# Binding a fungal type II haloacid dehalogenase with a helical minibinder

The target was a type II haloacid dehalogenase from Dikarya.

Target sequence: MPISLAPGTAEALIFDLMGTCCDWKSGIVSTLAQTSSLQALSDTDRSRLANDWRSGFFGEIHARFESGAPPEDIDVTHRRVLDRILAQRGLDTTTEEERRILVQRWHEQLAWPDAIDAIQRLKEKYMVVVLANGTTRLQLDIVKSSRIPFHTLFSSQLLQLTKPDPAIYHKALELLQIPPEKSIMVAAHAYDLRAAKKVGMNTVYIKRDTEDLNEDMDQVRSEVDVFFEGSAGDRGPMEKLADLLLSF

Starting binder: SKAIEEVKEAAEEGIKELEKLEKEILEEMEKSGIKDSKLKAIVIDAVEIAIQKVKLTAVWTIKAIKRAEQ

Predicted starting complex, target first:
């Protein structure tokens, strides 16, 4: 056999963590329901607050990136967005301790049902790492609570760079000692994959019902190299991704 | 380049063949009285994975051709 005719064989899978691999929303909604000052909120109100908190967080991160603001602890960003939402809704009686507990809940997340086994299978053939905005402590707490068996993680704090700056993707590739074409970025966020594509990485979109609520999925499908979502047979998108990548 | 266009054309043809195969398998399952939604989902997922494999292989091949032509 001459050299392999699989010309772009990947060596590393680089995963976004929160939302992509982990269910952040269930824990946040549960903690909102257990917050005494917020007991009057309906299930629908709590769901909307959680979505607005997540959306506001992304808005804050993107605005800070665009304005050149220095990196900050994600817990600080989460708290600022929470305080703004509570004020806007007239929920000012929520105590400092309740707010602290709500912000801390982002540190404990369950894996999506398809994530653990898919990652364990993929590790047999690929380097499997996290690249995620946030402190190293936040990312470690999430990995610990989700029990997803990644090989390692690169936090934006550790790298001293933030998504979607092209430099953070280049830095991760430098540390892995691979060119962009031997890497695959996996995320449930189109902005992340757009940035990774500009760096020359292969891109996989994993659709999660809690993520990218305002993105056009037809556009996302056209932009990425691979697109997976759940199916009628209860197979999750990461299970399908593992089947694909292990078939090479 | 001409090589890149040939890869794209081959990938498009392969995808069309897989879509046709999916339709034929599902139609034969229906004709045979197989209505189990989980069995149909297995076929749909398998064809979806095959289509994604054709697409990703084409992407990797095109990238390799571009590097060789630079």

Every structure and outcome described here was computed rather than measured.

## The second helix and the surface around the target's Phe228

Trial 1 combined the binder mutations Asp45Val, Gln52Glu and Leu56Lys, and predicted binding fell sharply. The variant could not be placed reliably on the target. In the starting design, Asp45 had hydrogen-bonded to the target's Ser231 and formed a salt bridge with its Lys240. Gln52 had hydrogen-bonded to the backbone of target Phe227, and Leu56 had rested against target Val226 and Phe248. Removing a charge partner while adding charges beside nonpolar residues was a plausible cause, though no mutation could be singled out.

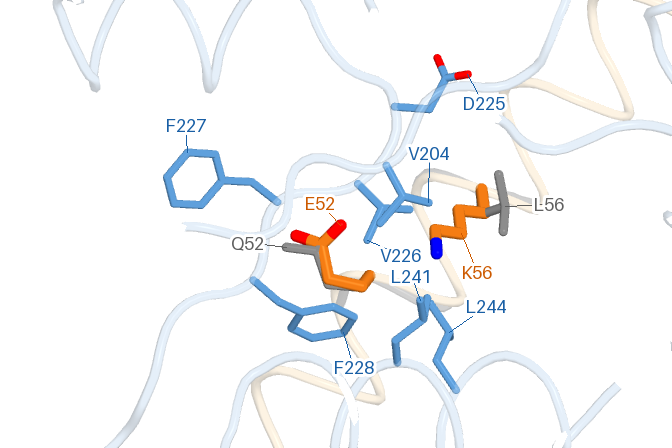
Gln52Glu and Leu56Lys are overlaid on the earlier pose near Val226, Phe227 and Phe228, with old side chains gray, new ones orange and target residues blue. In every panel, a dashed line is a polar contact in that particular model; the text follows the consensus of the predictions, so the two can differ.

Trial 2 introduced Glu48Asp and Lys63Leu, which improved predicted binding and made this variant the current lead. The shorter Asp48 kept the salt bridge to the target's Lys240 and the packing against its Phe228. Leu63 gave up a hydrogen bond to target Asn202 and only grazed target Glu181. The contacts did not explain the gain.

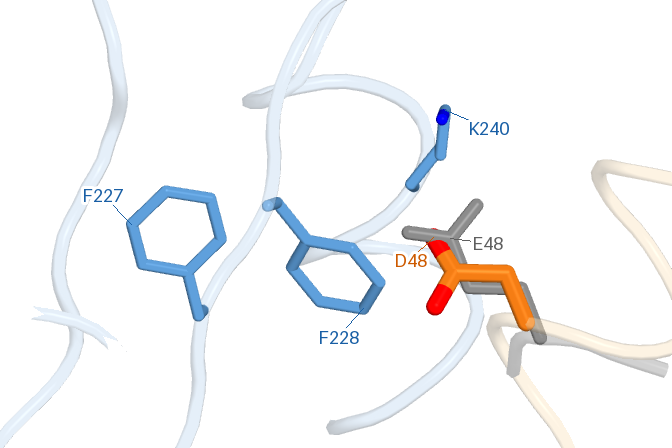
Glu48Asp is shown with target Phe227, Phe228 and Lys240.

In trial 3, Lys38Leu, Asp45Glu and Ala64Gly greatly reduced predicted binding, leaving no dependable model of the complex. Lys38 and Ala64 had made little or no contact, whereas Asp45 had engaged the target's Ser231, Arg235 and Lys240. Glutamate preserved the charge, but its extra length may have spoiled the geometry. Glycine could also have weakened the helix.

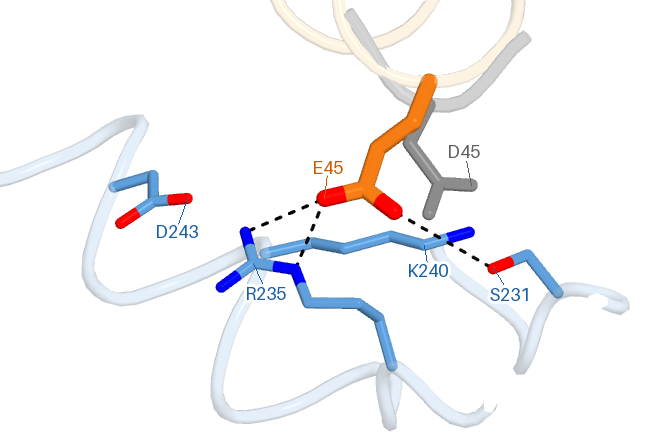
Asp45Glu is shown beside target Ser231, Arg235, Lys240 and Asp243.

## From the target's Asn202 to its C-terminal helix

Trial 4 brought together Ala41Gly, Trp60Phe and Leu63Lys. Predicted binding improved, and all were carried into the current lead. Trp60 had lain against the target's Gly8 and Phe248, while the smaller Phe60 settled against its Ala6, Pro7 and Asn202. The restored Lys63 regained its hydrogen bond to Asn202, and Gly41, like alanine, only brushed target Ala232 and Gly233. A better ring fit or the recovered bond may have helped, but their effects were not separated.

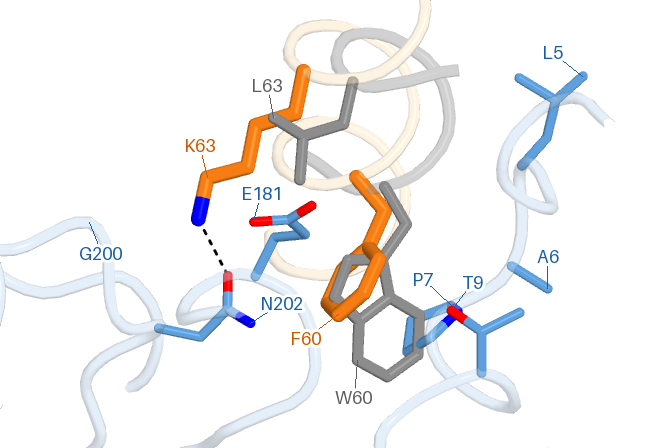
Trp60Phe and Leu63Lys are shown among target Ala6, Pro7, Glu181 and Asn202.

With Gln52Phe, Leu56Ile and Lys63Glu in trial 5, predicted binding dropped steeply, and the binder's position became uncertain. Phenylalanine could not reproduce the hydrogen bond from Gln52 to the target backbone. Isoleucine changed the shape of a side chain that had fitted against target Pro7, Val226 and Phe248, and Glu63 reversed a charge near the acidic target Glu181. Any of these could have contributed.

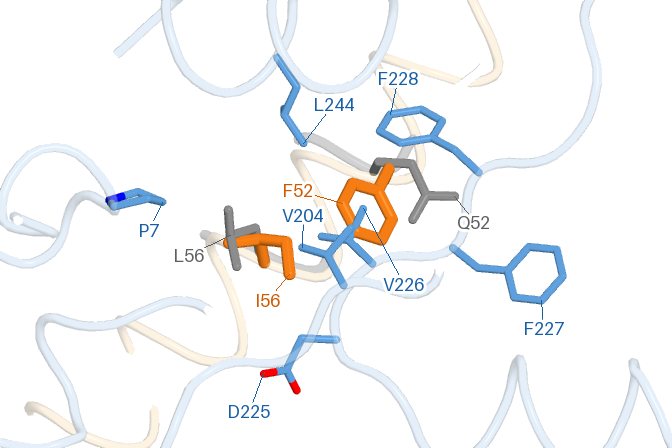
Gln52Phe and Leu56Ile are overlaid on the earlier pose beside target Pro7, Val226, Phe227 and Phe228.

Trial 6 tested Asp48Trp and Val59Glu, and predicted binding was much reduced. No trustworthy arrangement of the two proteins emerged. Tryptophan put a bulky ring where Asp48 had sat against the target's Phe228 and Lys240. Val59 had packed against target Asp225, so glutamate there probably brought like charges together. Crowding and repulsion were both reasonable explanations.

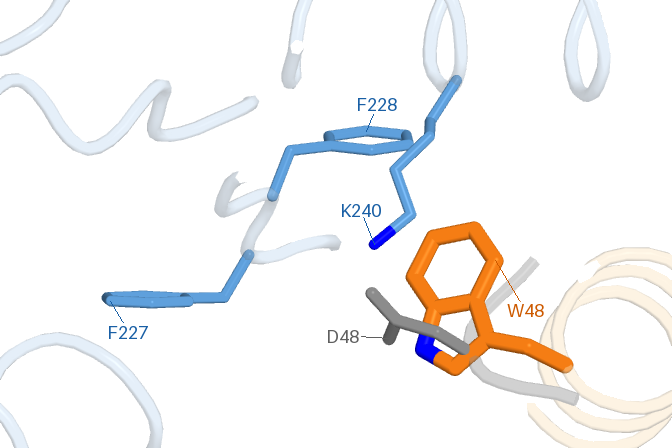
Asp48Trp is shown next to target Phe227, Phe228 and Lys240.

Gln52Lys, Lys55Ala and Phe60Leu, in trial 7, caused a large loss of predicted binding. Lys52 still lay against the target's Val226 and Phe228 but lacked the hydrogen bond to its Phe227 backbone. Ala55 lost faint contacts with target Arg221 and Asp225, and Leu60 kept only a light touch on target Asn202. The binder shifted, and its Asp48 lost the salt bridge to target Lys240, suggesting that local changes had unseated more distant parts of the helix.

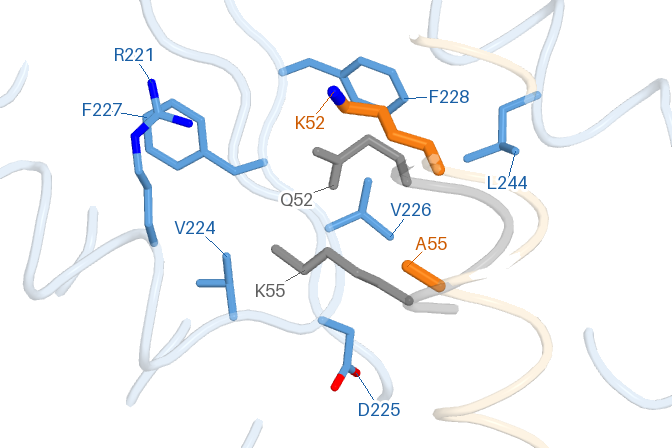
Gln52Lys and Lys55Ala are shown with target Arg221, Asp225, Val226, Phe227 and Phe228.

Trial 8 paired Ile49Met with Lys53Val. Predicted binding was strongly reduced, and the complex could not be modelled with confidence. Ile49 had nestled among the target's Phe228, Lys240, Asp243 and Leu244, a site that flexible methionine may have filled less well. Lys53 had laid its hydrocarbon stem along target Leu244 and Phe248 while hydrogen-bonding to target Ser247. Valine had neither that reach nor a polar tip.

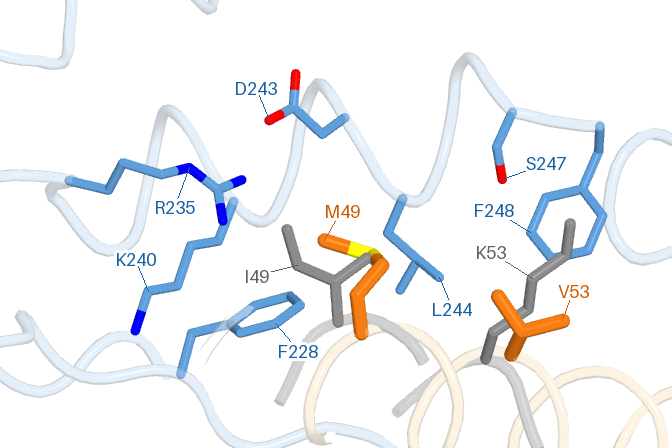
Ile49Met and Lys53Val are shown against target Phe228, Leu244, Ser247 and Phe248.

## The target's loops on either side of the central patch

Trial 9 made the mutations Lys38Met and Asp45Tyr, leaving predicted binding about the same and the current lead in place. Met38 lost a salt bridge to the target's Asp234. Tyr45 gave up aspartate's bonds to target Ser231, Ala232 and Gly233 and its salt bridge to target Lys240. Instead it packed against target Arg235, Lys240 and Asp243, and hydrogen-bonded to Asp243 and the backbone of target Glu239 and Lys240. This new network apparently compensated, so a negative charge at position 45 was not essential.

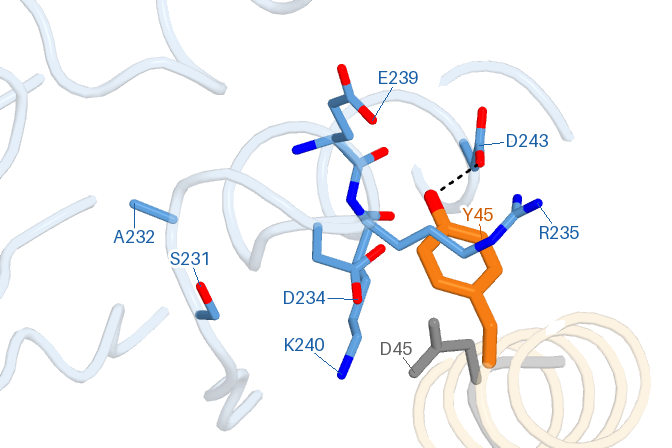
Asp45Tyr is shown among target Ser231, Arg235, Glu239, Lys240 and Asp243.

In trial 10, Ile44Arg and Thr57Lys improved predicted binding, and both joined the current lead. Arg44 lost isoleucine's packing on the target's Ala232 and found no stable partner. Thr57 had only skimmed target Leu5, Pro7 and Phe248, but the longer Lys57 packed against Phe248. The binder's Lys53 gained contacts with target Ser247, and its Phe60 exchanged target Ala6 for Gly8, while its Asp48 left target Phe228. A closer fit at the target's C-terminus may have outweighed the losses, although neither mutation was tested alone.

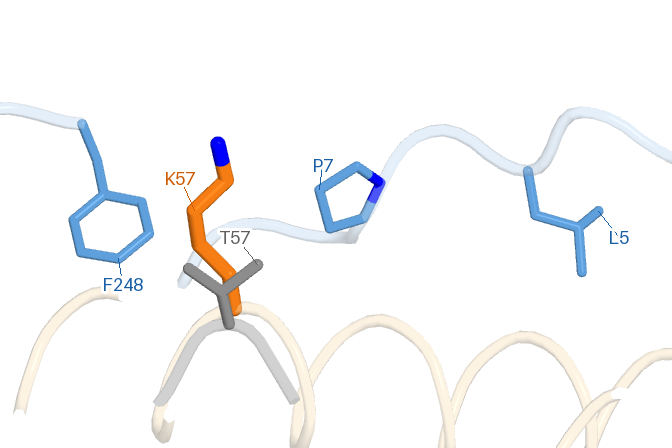
Thr57Lys is shown beside target Leu5, Pro7 and Phe248.

Predicted binding was essentially unchanged by Ile42Gln and Thr61Ala in trial 11, and neither was kept. Gln42 grazed the target's Gly233 just as isoleucine had. Ala61 came lightly against target Leu5, where threonine had made no lasting contact. Both positions seemed too peripheral for these changes to matter.

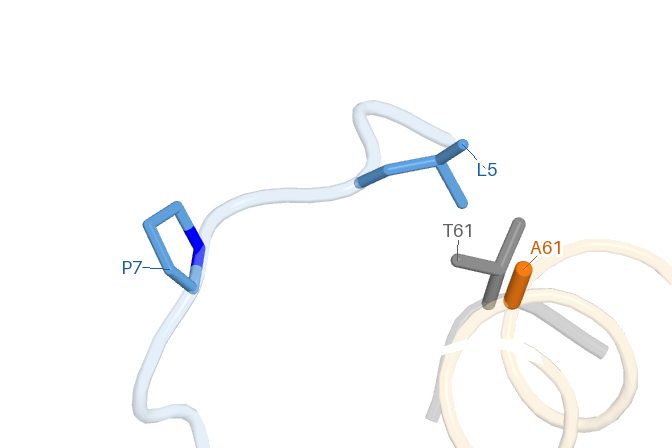
Thr61Ala is shown near target Leu5 and Pro7.

## The target's Phe227 backbone and Lys240

Trial 12 combined Gln52Arg with Arg67Lys, and predicted binding declined steeply. Arg52 kept the hydrogen bond to the target's Phe227 backbone but traded packing on its Val226 for Leu244. Lys67 retained the salt bridge to target Glu181 without arginine's packing. The binder's Lys63 gained a salt bridge to target Asp225, but its Asp45 lost hold of target Ser231 and Lys240. The longer residue at 52 may have displaced the helix; preserving the backbone bond was not enough in this variant.

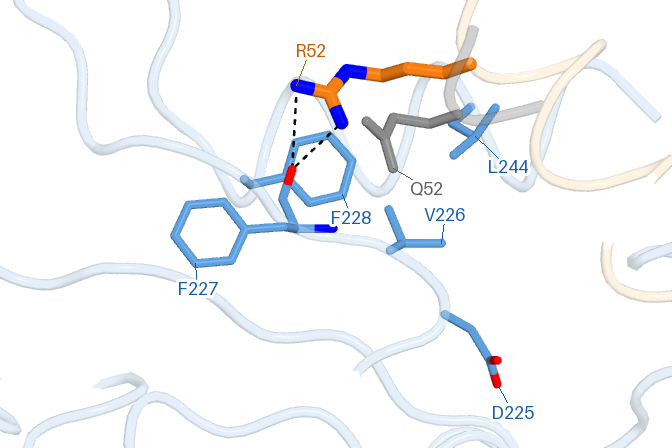
Gln52Arg is shown with target Val226, Phe227, Phe228 and Leu244.

Ile49Arg and Lys57Gln followed in trial 13, with a severe reduction in predicted binding and no reliable placement of the binder. Arginine put a long, charged side chain into isoleucine's site between the target's Phe228 and Leu244, close to its positive Lys240. Gln57 replaced the lysine that had covered target Phe248. Together with trial 8, this suggested that position 49 needed a compact nonpolar residue, though both trials included a second mutation.

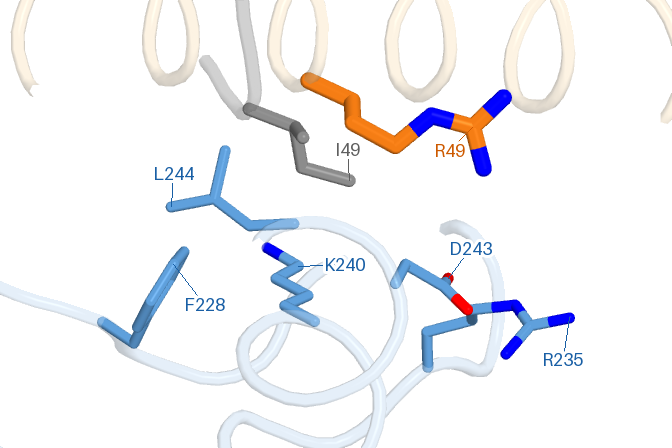
Ile49Arg is shown among target Phe228, Lys240, Asp243 and Leu244.

Trial 14 tested Asp45Phe and Gln52Ile. Predicted binding was far weaker, and the model settled on no convincing complex. Neither new side chain could form hydrogen bonds, so Asp45's links to the target's Ser231 and Lys240 and Gln52's link to its Phe227 had no substitute. Since tyrosine had been tolerated at 45, ring size alone was an unlikely cause. The missing hydroxyl, the change at 52, or both may have been responsible.

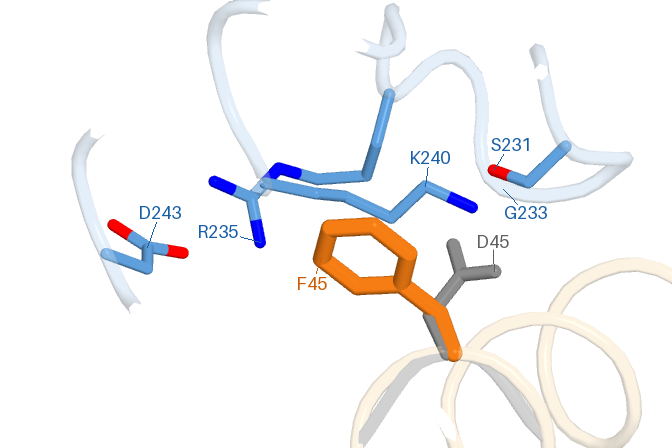
Asp45Phe is overlaid on the earlier pose beside target Ser231, Arg235, Lys240 and Asp243.

## The rim near the target's Gly233 and Phe228

In trial 15, Ile25Thr and Ile42Gln left predicted binding much as it was, and the current lead stayed. Position 25, in the binder's first helix, made no steady contact with either side chain, and Gln42 again only brushed the target's Gly233. The binder's Asp48 regained packing on target Phe228 without evident benefit.

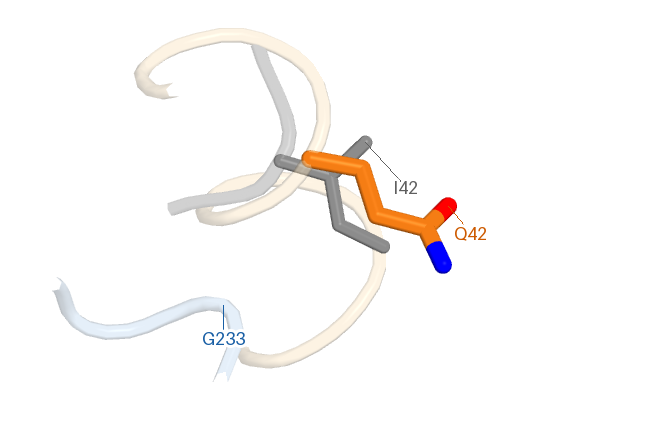
Ile42Gln is shown beside target Gly233.

Trial 16 paired Lys35His with Ile42Gln, made no appreciable difference to predicted binding, and was not carried forward. Position 35, in the loop between the binder's helices, did not engage the target before or after. Gln42 kept the same faint contact with target Gly233, consistent with a largely exposed position.

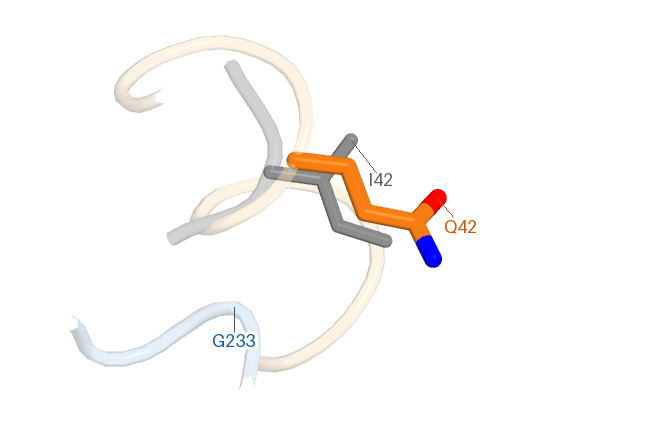
Ile42Gln is shown with target Gly233.

With Ile42Phe and Asp48Asn in trial 17, predicted binding held about level, and the current lead was retained. Even the large Phe42 made only glancing contact with the target's Gly233. Neutral Asn48 lost the salt bridge to target Lys240 and lightly touched target Phe227 and Phe228. That salt bridge therefore appeared dispensable, perhaps because the binder's Asp45 also paired with Lys240.

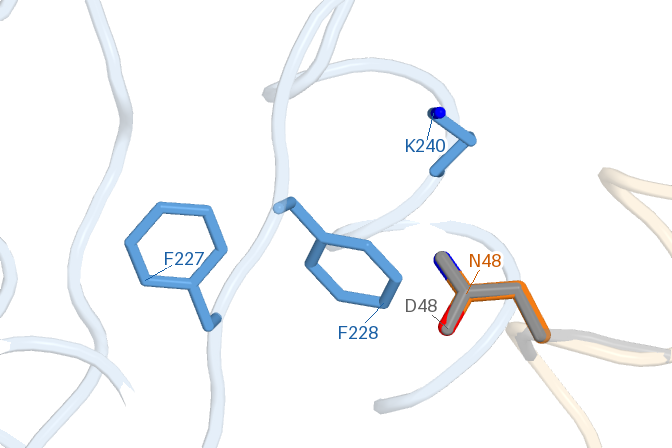
Asp48Asn is shown near target Phe227, Phe228 and Lys240.

## The whole interface

The best design was the lead from trial 10, which differed from the start by Ala41Gly, Ile44Arg, Glu48Asp, Trp60Phe and Thr57Lys. Its predicted binding was greatly improved over the starting design, and its interface was modelled with confidence.

Final binder: SKAIEEVKEAAEEGIKELEKLEKEILEEMEKSGIKDSKLKGIVRDAVDIAIQKVKLKAVFTIKAIKRAEQ

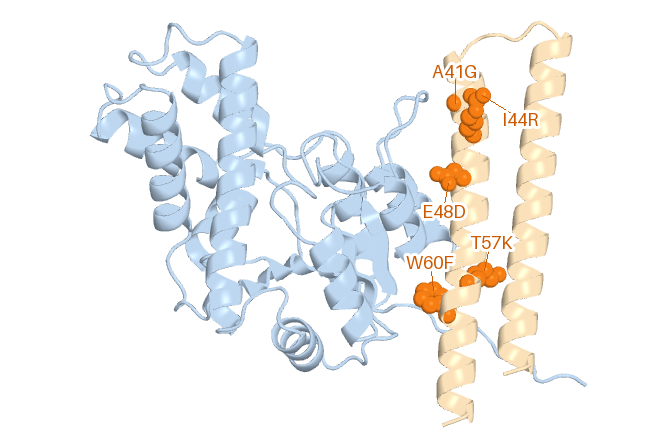
The final complex is shown with the target pale blue, the binder pale orange and the side chains that differ from the start as orange spheres.

The predictions favored one helix laid across the target's Val226, Phe228, Leu244 and Phe248, with the caution that mutations were always tested in groups. At the center, they favored compact, nonpolar Ile49 and Leu56, together with Gln52, which both packed and hydrogen-bonded to the target's Phe227 backbone. Every variant that replaced one of these had much weaker predicted binding. Lys53 and Lys57 offered long stems to target Phe248, and Lys53 added hydrogen bonds to target Ser247.

Near the target's Lys240, the predictions favored a hydrogen-bonding residue at binder position 45, aspartate or tyrosine, and a small polar one at 48, aspartate or asparagine. At the other end, the favored design set Val59 against target Asp225, Phe60 against target Gly8, Thr9, Asn202 and Phe248, and Ile65 against target Leu5. Its Lys63 hydrogen-bonded to target Gly200 and Asn202, although leucine had been tolerated there, and its Arg67 paired with target Glu181.

Binder positions 25, 35, 42 and 61 accepted the changes tried. The predictions argued against new charges at 49, 52 or 56, valine, phenylalanine or glutamate at 45, a bulky ring at 48, shorter side chains at 53 or 60, and acidic residues at 59 or 63, near the target's own carboxylates.